Editing a minibinder against a septum formation initiator family protein

The starting design was a 63-residue minibinder that laid two helices and a loop against its target, a septum formation initiator family protein. All structures and binding outcomes here came from computational prediction, not measurement.

Target: MENNTAAARENSRQPSAHDLDVLSRQLGRPVRDVVEIPARCVCGNPLVAATAPRLGNGTPFPTTFYLTHPVITSAVSRLEATGVMNEMNGQLAEDDQLSAAYRSAHEAYLAARDAIGERSGIGAVPEIAGVSAGGMPTRVKCLHVLVGHSLAAGPGVNPLGDEALVRIREWWTADRCYCDGAWDSTGEAPSKDLSRHGPQGLPGIVGRPAPVRKSATATEAPE

Starting binder: MFNYKFTSSQTWSQIEDLAFQMVMDLDNLEDVLEVYKLLDGSDTPEELAKAMKELQKEVEEEQ

Structure prediction before any mutation:
């Protein structure tokens, strides 16, 4: 049934069982509520996962596109550390053409979310009407979200996601496969911890591999 | 009890990630929608982290 060749999976919107296994390994935890794979590596592995605007448990959910590929998420995190989002927010304040294009990106995000809901058999989700992600339509709050949007929608839709993809080209480009060694492809895939309250899922990880957390003695630096 | 730790040193994407994990553990729609209002209404990671800490405490007191 499933075809494991990269060419056979390249255009498939629907996640296969193999895709779900890869997504769980990319994220370091079991995935849930993935309804589509809107962007894939040249080898066929997921780059972005999509959720419907209402999760399987009935929860309304406004964030639709998630970066899952560790090479891209790491590159975007490195870009964020340079202060690029402050530059982008300044450009939005001073460039009317960019600001208008970014507002159009927000509307495109909402339309794409509605289309996913329709394809998934979900009606209107008024609880999240008008709310997209990443700070759209007026701010840049999370570059990972904007890159996920650009990868899912293609070029020319989200101008700041497109710009981020240009800036990370020394670390990742769409015409090459970076999957080898990017996640643990050996052993058993992460499994669900049934002792937790509520569902666990991919939307809580914005494309980073799950860090190996030390025991309860691990220390975070506040402020 | 929730084990999500929100700090002012986190990036927006890190805080958002924890907030969505928390949403999946919530059993009250009103609390879920409050998280989304905080995501939409906060302008900086520091504001969001502070607001999420406060909401988490309120939710835990309901438990």
């Amino acid at each position: 049934m499933e075809n494991n060749t990269a060419a056979a999976r390249e255009n498939s919107r629907q996640p296969s069982a193999h895709d779900l296994d890869v997504l769980s390994r990319q994220l370091g935890r079991p995935v849930r509520d993935v309804v589509e794979i809107p962007a894939r590596c040249v080898c066929g592995n997921p780059l972005v996962a999509a959720t419907a605007p209402r999760l399987g448990n009935g929860t309304p959910f406004p964030t639709t596109f998630y970066l899952t590929h560790p090479v891209i998420t790491s590159a975007v995190s490195r870009l964020e550390a340079t202060g690029v989002m402050n530059e982008m927010n300044g450009q939005l304040a001073e460039d009317d053409q960019l600001s208008a294009a970014y507002r159009s990106a927000h509307e495109a995000y909402l339309a794409a979310r509605d289309a996913i809901g329709e394809r998934s058999g979900i009606g209107a989700v008024p609880e999240i009407a008008g709310v997209s992600a990443g700070g759209m339509p007026t701010r840049v709050k999370c570059l990972h979200v904007l890159v996920g949007h650009s990868l899912a929608a293609g070029p020319g839709v989200n101008p700041l996601g497109d710009e981020a993809l240009v800036r990370i080209r020394e670390w990742w480009t769409a015409d090459r496969c970076y999957c080898d060694g990017a996640w643990d492809s050996t052993g058993e895939a992460p499994s669900k911890d049934l002792s937790r309250h509520g569902p666990q899922g991919l939307p809580g990880i914005v494309g980073r591999p799950a860090p190996v957390r030390k025991s309860a003695t691990a220390t975070e630096a506040p402020e | 009890m929730f084990n999500y730790k929100f700090t002012s040193s986190q990036t927006w994407s890190q805080i958002e990630d924890l907030a969505f994990q928390m949403v999946m553990d919530l059993d009250n729609l009103e609390d879920v929608l409050e998280v989304y209002k905080l995501l939409d209404g906060s302008d900086t990671p520091e504001e969001l982290a502070k607001a999420m800490k406060e909401l988490q405490k309120e939710v835990e007191e309901e438990q």

On the binder's first helix, W12 rested against target K141 and C142, while F20 and M24 shared target F61. On the second, Y36 lay across target P60, F61, P62 and I128 and hydrogen-bonded to the P60 backbone. Binder L39, D40 and S42 made backbone hydrogen bonds to target K141, and loop residue D43 paired with target R139.

Round 1 was S13H/F20E/Q21E, and this binder was predicted to hold the target far more tightly. Along the first helix, position 13 moved from target V206 to C142 and H144. E20 kept the phenylalanine's contacts with target F61 and T63, and its carboxylate added hydrogen bonds to T63 and Y66. E21 turned a plain contact with target R29 into a salt bridge. Better polar pairing plausibly helped, but the pose shifted and no edit could be credited alone. All three carried forward as the running best.

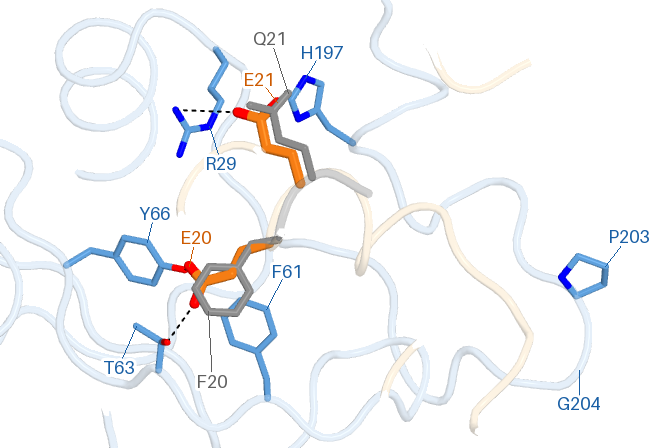
F20E/Q21E near target R29, F61, T63 and Y66, with old side chains gray, new ones orange and target residues blue. Each close-up shows one of several predicted models, with close polar atoms joined by dashes; some don't hold up in repeat predictions, and the text doesn't count them.

Once Y4W/E16W/E20Y went in for round 2, predicted affinity was far below the running best. Y20 touched target Y66 but lost both glutamate hydrogen bonds and the F61 contact. W16 settled against target C142, which binder H13 left, and position 4 lost a faint touch on target R196. The added bulk may have driven the accompanying change of pose.

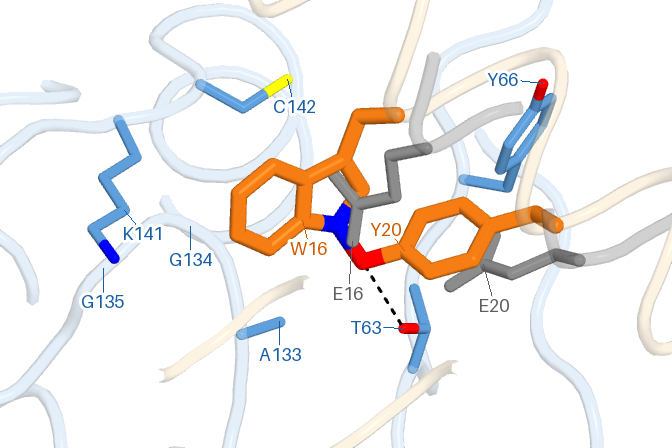
E20Y/E16W near target T63, Y66, K141 and C142.

In round 3, D17A/E20D/D25N probably left binding far looser, going by the prediction. Alanine removed binder D17's salt bridge to target R29, and binder E21 lost its own as the pose moved. The shorter D20 reached target F61 and Y66 but not T63, while position 25 had little contact to lose. Abandoning that arginine looked costly.

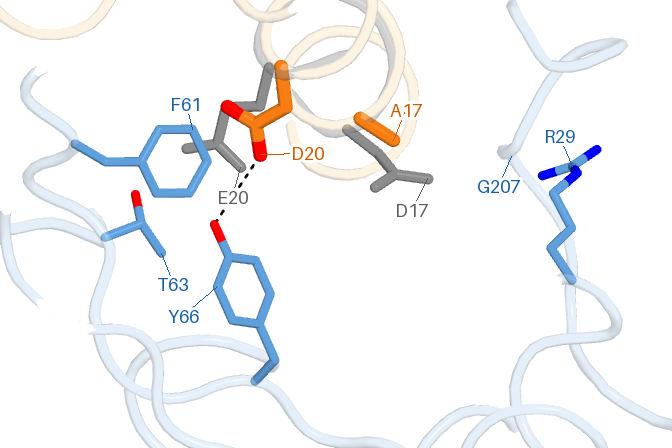
E20D/D17A near target R29, F61, T63 and Y66.

Round 4 evaluated M24F/Y36E/D43N, and the computed call was strongly unfavorable. The edits replaced the methionine on target F61, the ring against target P60 and P62, and the charge facing target R139. The variant could not be placed reliably, so its contacts were unknown, though glutamate seemed ill suited to that nonpolar proline patch.

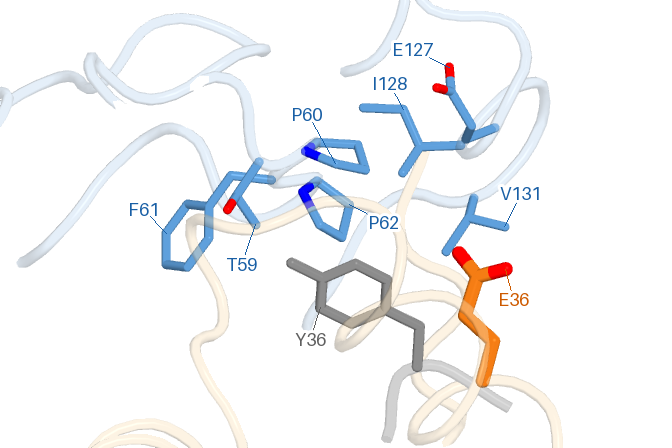
Y36E laid onto the earlier pose, near target P60, P62 and I128.

As for E20N/D40W/D43F in round 5, modelled binding was much looser. No trustworthy pose emerged. Previously, E20 had hydrogen-bonded to target T63 and Y66, D40 had offered its backbone to target K141, and D43 had made a salt bridge to target R139, which phenylalanine could not supply.

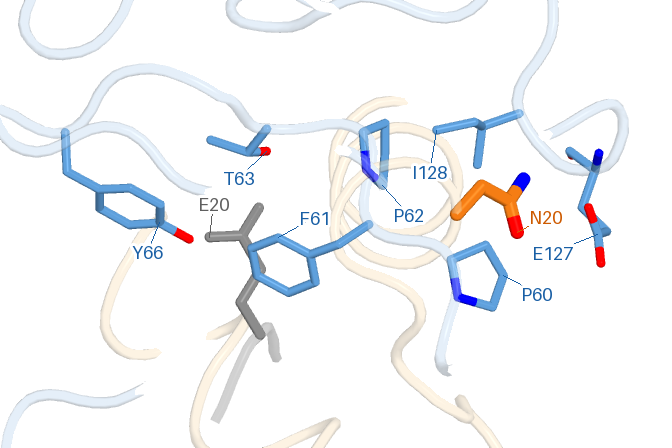
E20N laid onto the earlier pose, near target F61, T63 and Y66.

With E21A/Y36I/S42Q in the sequence for round 6, expected affinity fell sharply. The binder's placement was uncertain, leaving the fate of S42's backbone bond to target K141 unknown. Chemically, alanine could not pair with target R29, and isoleucine had no hydroxyl to offer target P60.

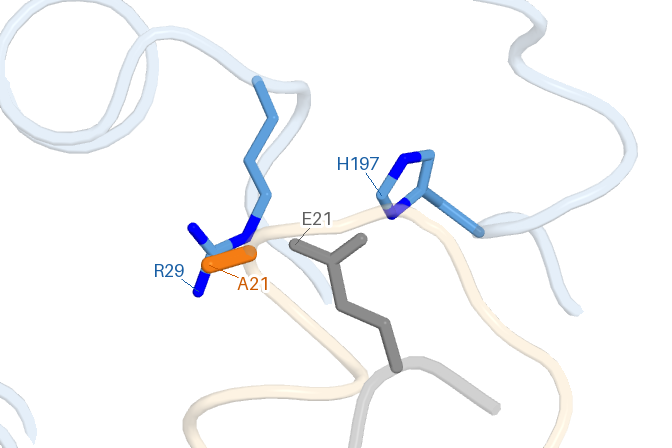
E21A laid onto the earlier pose, near target R29 and H197.

Round 7's D25E/Y36I/D40P likely left a much weaker binder, according to the model. Again no dependable pose resulted. D25 had only grazed target R196, so suspicion fell on losing the tyrosine and on proline, which could distort the helix end that held target K141.

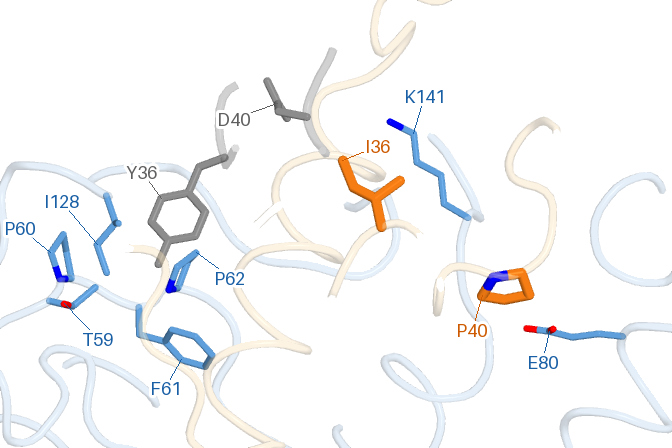
D40P/Y36I laid onto the earlier pose, near target P60, I128 and K141.

E16I/E20W/M24N was assessed in round 8, and the predicted effect was very unfavorable. Position 16 stayed marginal. In a shifted pose, W20 touched target Y66 without hydrogen bonding, and N24 only brushed target L55. Both positions had given up target F61, and binder Y36 picking it up apparently did not compensate.

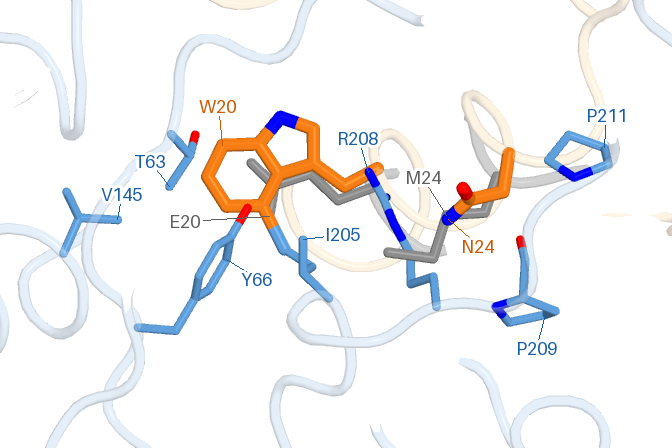
E20W/M24N near target T63, Y66 and V145.

Regarding Y4R/E21K/L39F in round 9, the prediction was far looser binding. K21 still lay against target R29, but a salt bridge had become two neighboring positive charges. Repulsion was the likeliest explanation, since F39 preserved the backbone bond to target K141 and position 4 lost only a glancing contact.

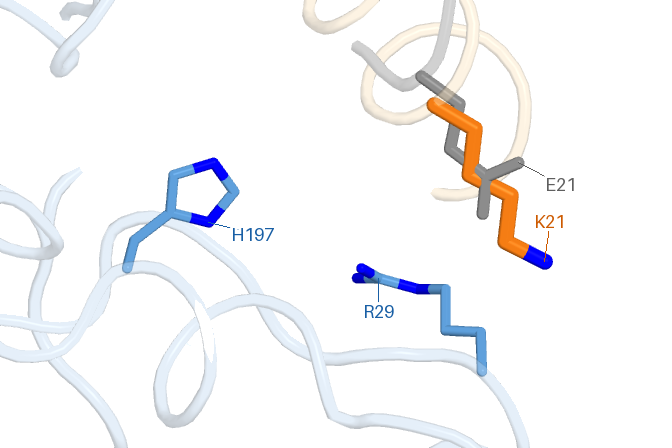
E21K near target R29 and H197.

Once round 10 introduced H13Y/V23K/Y36L, computed affinity was much lower. H13 had sat against target C142 and H144, V23 against target F61, and Y36 on the target's prolines. Putting a charge beside a phenyl ring or removing the tyrosine could have hurt, but the new pose was too uncertain to tell.

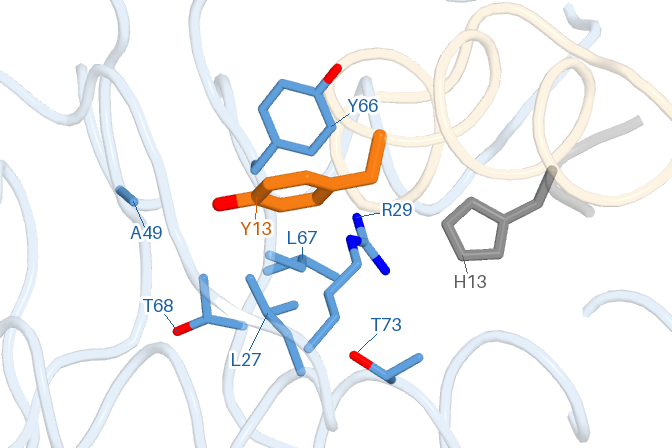
H13Y laid onto the earlier pose, near target Y66, T68 and T73.

W12R/E20T/L29K, in round 11, probably loosened the modelled grip a great deal. R12 stayed against target K141, now cation beside cation. T20 touched target F61 and Y66 without hydrogen bonds, and K29 traded target P60 for a salt bridge with E127. As the pose moved, binder Y36 lost target I128 and binder L39 lost target K141, perhaps outweighing the new pairing.

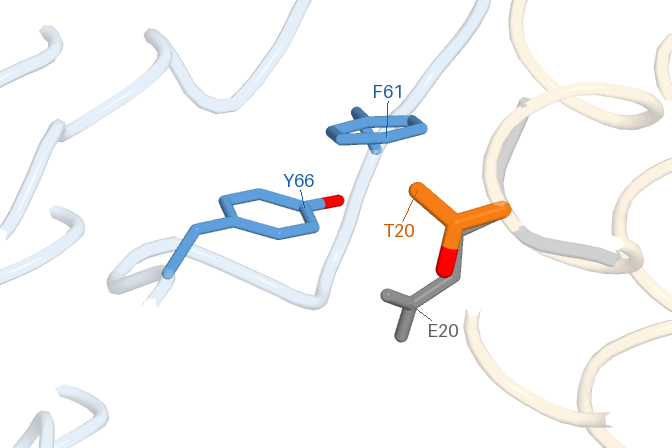
E20T near target F61 and Y66, with the old binder laid onto the new pose.

Round 12 tested Y4D/M24D/D43W, and the computed verdict was heavily unfavorable. No credible placement was found. Y4 had hardly engaged the target, so the likelier problems were a carboxylate where methionine had covered target F61 and the loss of the acid facing target R139.

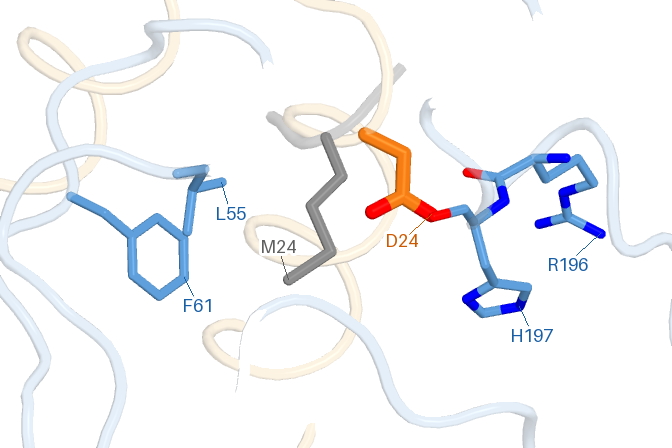
M24D laid onto the earlier pose, near target L55 and F61.

For E20D/D25T/L39W in round 13, binding was predicted to be much looser. D20 again kept target F61 and Y66 but missed T63, and binder E21 again parted from target R29, suggesting that the shorter acid pulled the helix out of position. T25 made no lasting contact, while W39 kept its backbone bond to target K141 and also leaned against it.

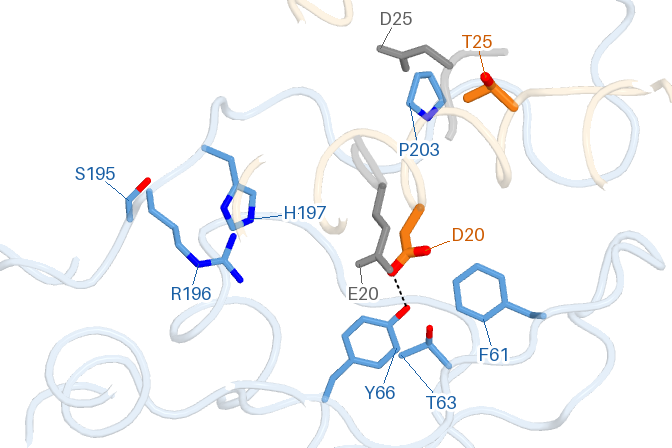
E20D/D25T near target F61, T63, Y66 and R196.

With E20Y/Y36A/D40W in place for round 14, expected affinity dropped steeply. Y20 swung from target T63 and Y66 toward R29, R32, D33 and L55, and W40 added target V131. However, A36 scarcely reached target P60, and binder V23 and M24 both came off target F61. The new contacts seemingly could not replace that hydrophobic cover.

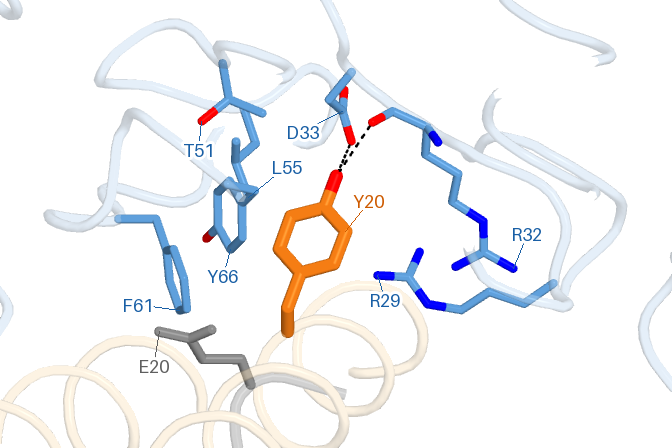
E20Y near target R29, R32, D33, L55 and F61.

In round 15, Y4Q/D40E/S42A probably left binding far weaker, as modelled. Positions 40 and 42 kept their backbone bonds to target K141, and position 4 lost only its brush with target R196. The pose shifted, but the contacts did not explain so large a drop.

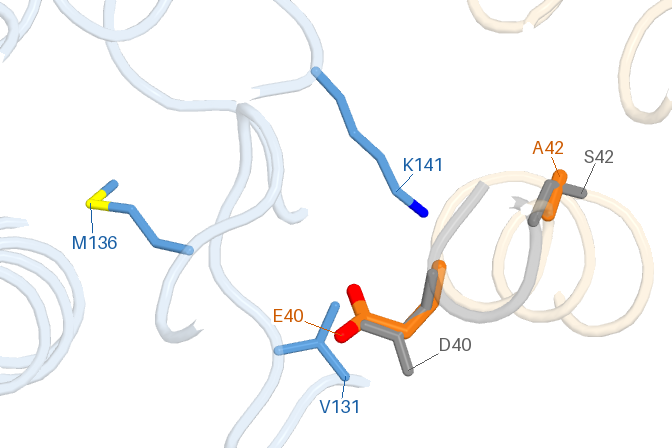
D40E/S42A near target V131, M136 and K141.

T11S/E20M/D43E was evaluated in round 16, and the predicted call was favorable. M20 gave up the hydrogen bonds to target T63 and Y66 but stayed on F61, a natural partner for methionine. Binder D17 took over bonding to target Y66, and binder M24 gained target L55. E43 preserved the salt bridge to target R139, and S11 grazed target E80 where threonine had made no steady contact. This division of polar and nonpolar work may have helped, though no edit was isolated. All three joined the running best.

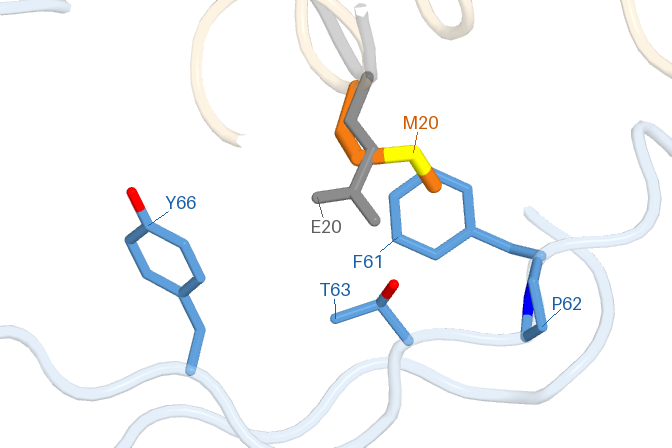
E20M near target F61, P62, T63 and Y66.

As for W12F/D17E/S42A in round 17, predicted binding was looser than for that new running best. The smaller F12 kept target K141 but lost C142. E17 still hydrogen-bonded to target Y66 but dropped the R29 salt bridge, and A42 kept its backbone bond. The pose shifted, separating binder E21 from target R32 and binder V23 from target F61, losses that new contacts with target T63 and E127 apparently did not offset.

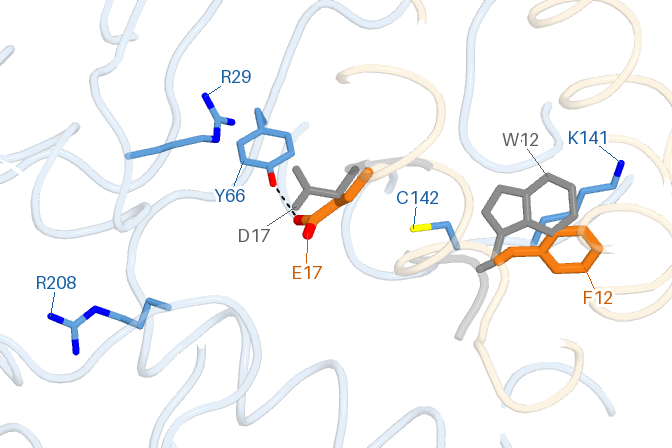
D17E/W12F near target R29, Y66, K141 and C142.

The overall best was the round 16 design, carrying T11S/S13H/F20M/Q21E/D43E. Its interface was confidently modelled, and it was predicted to bind far better than the start.

Final binder: MFNYKFTSSQSWHQIEDLAMEMVMDLDNLEDVLEVYKLLDGSETPEELAKAMKELQKEVEEEQ

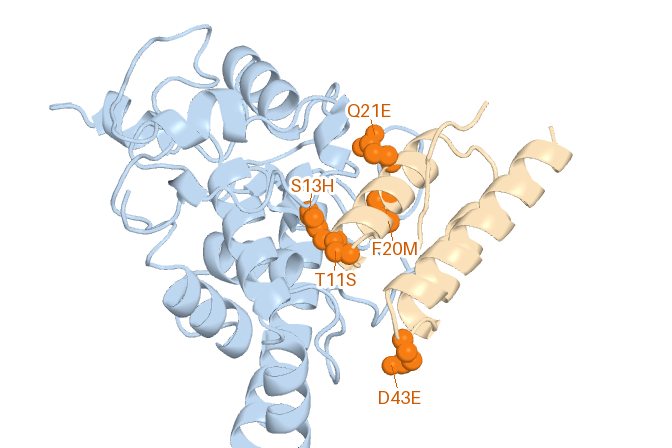
The final complex, with the target pale blue, the binder pale orange and side chains that differ from the start as orange spheres.

Since edits always came in groups, preferences at single positions remained inferences. The predictions favored a hydrophobic center, with binder M20, V23 and M24 around target F61 and Y36 on target P60, P62 and I128. Position 20 did best with a long, flexible side chain, methionine or glutamate. Around that center they favored acids facing the target's arginines: binder D17 and E21 at R29, E21 and D25 at R32, and either acid at position 43 for R139. Binder W12 and H13 supplied rings near target C142, while the backbone at binder positions 39, 40 and 42 held target K141. The things to avoid, by these predictions, were replacing binder Y36, short or aromatic residues at 20, polar or charged ones at 23 and 24, a positive charge at 21, and losing the acid at 43.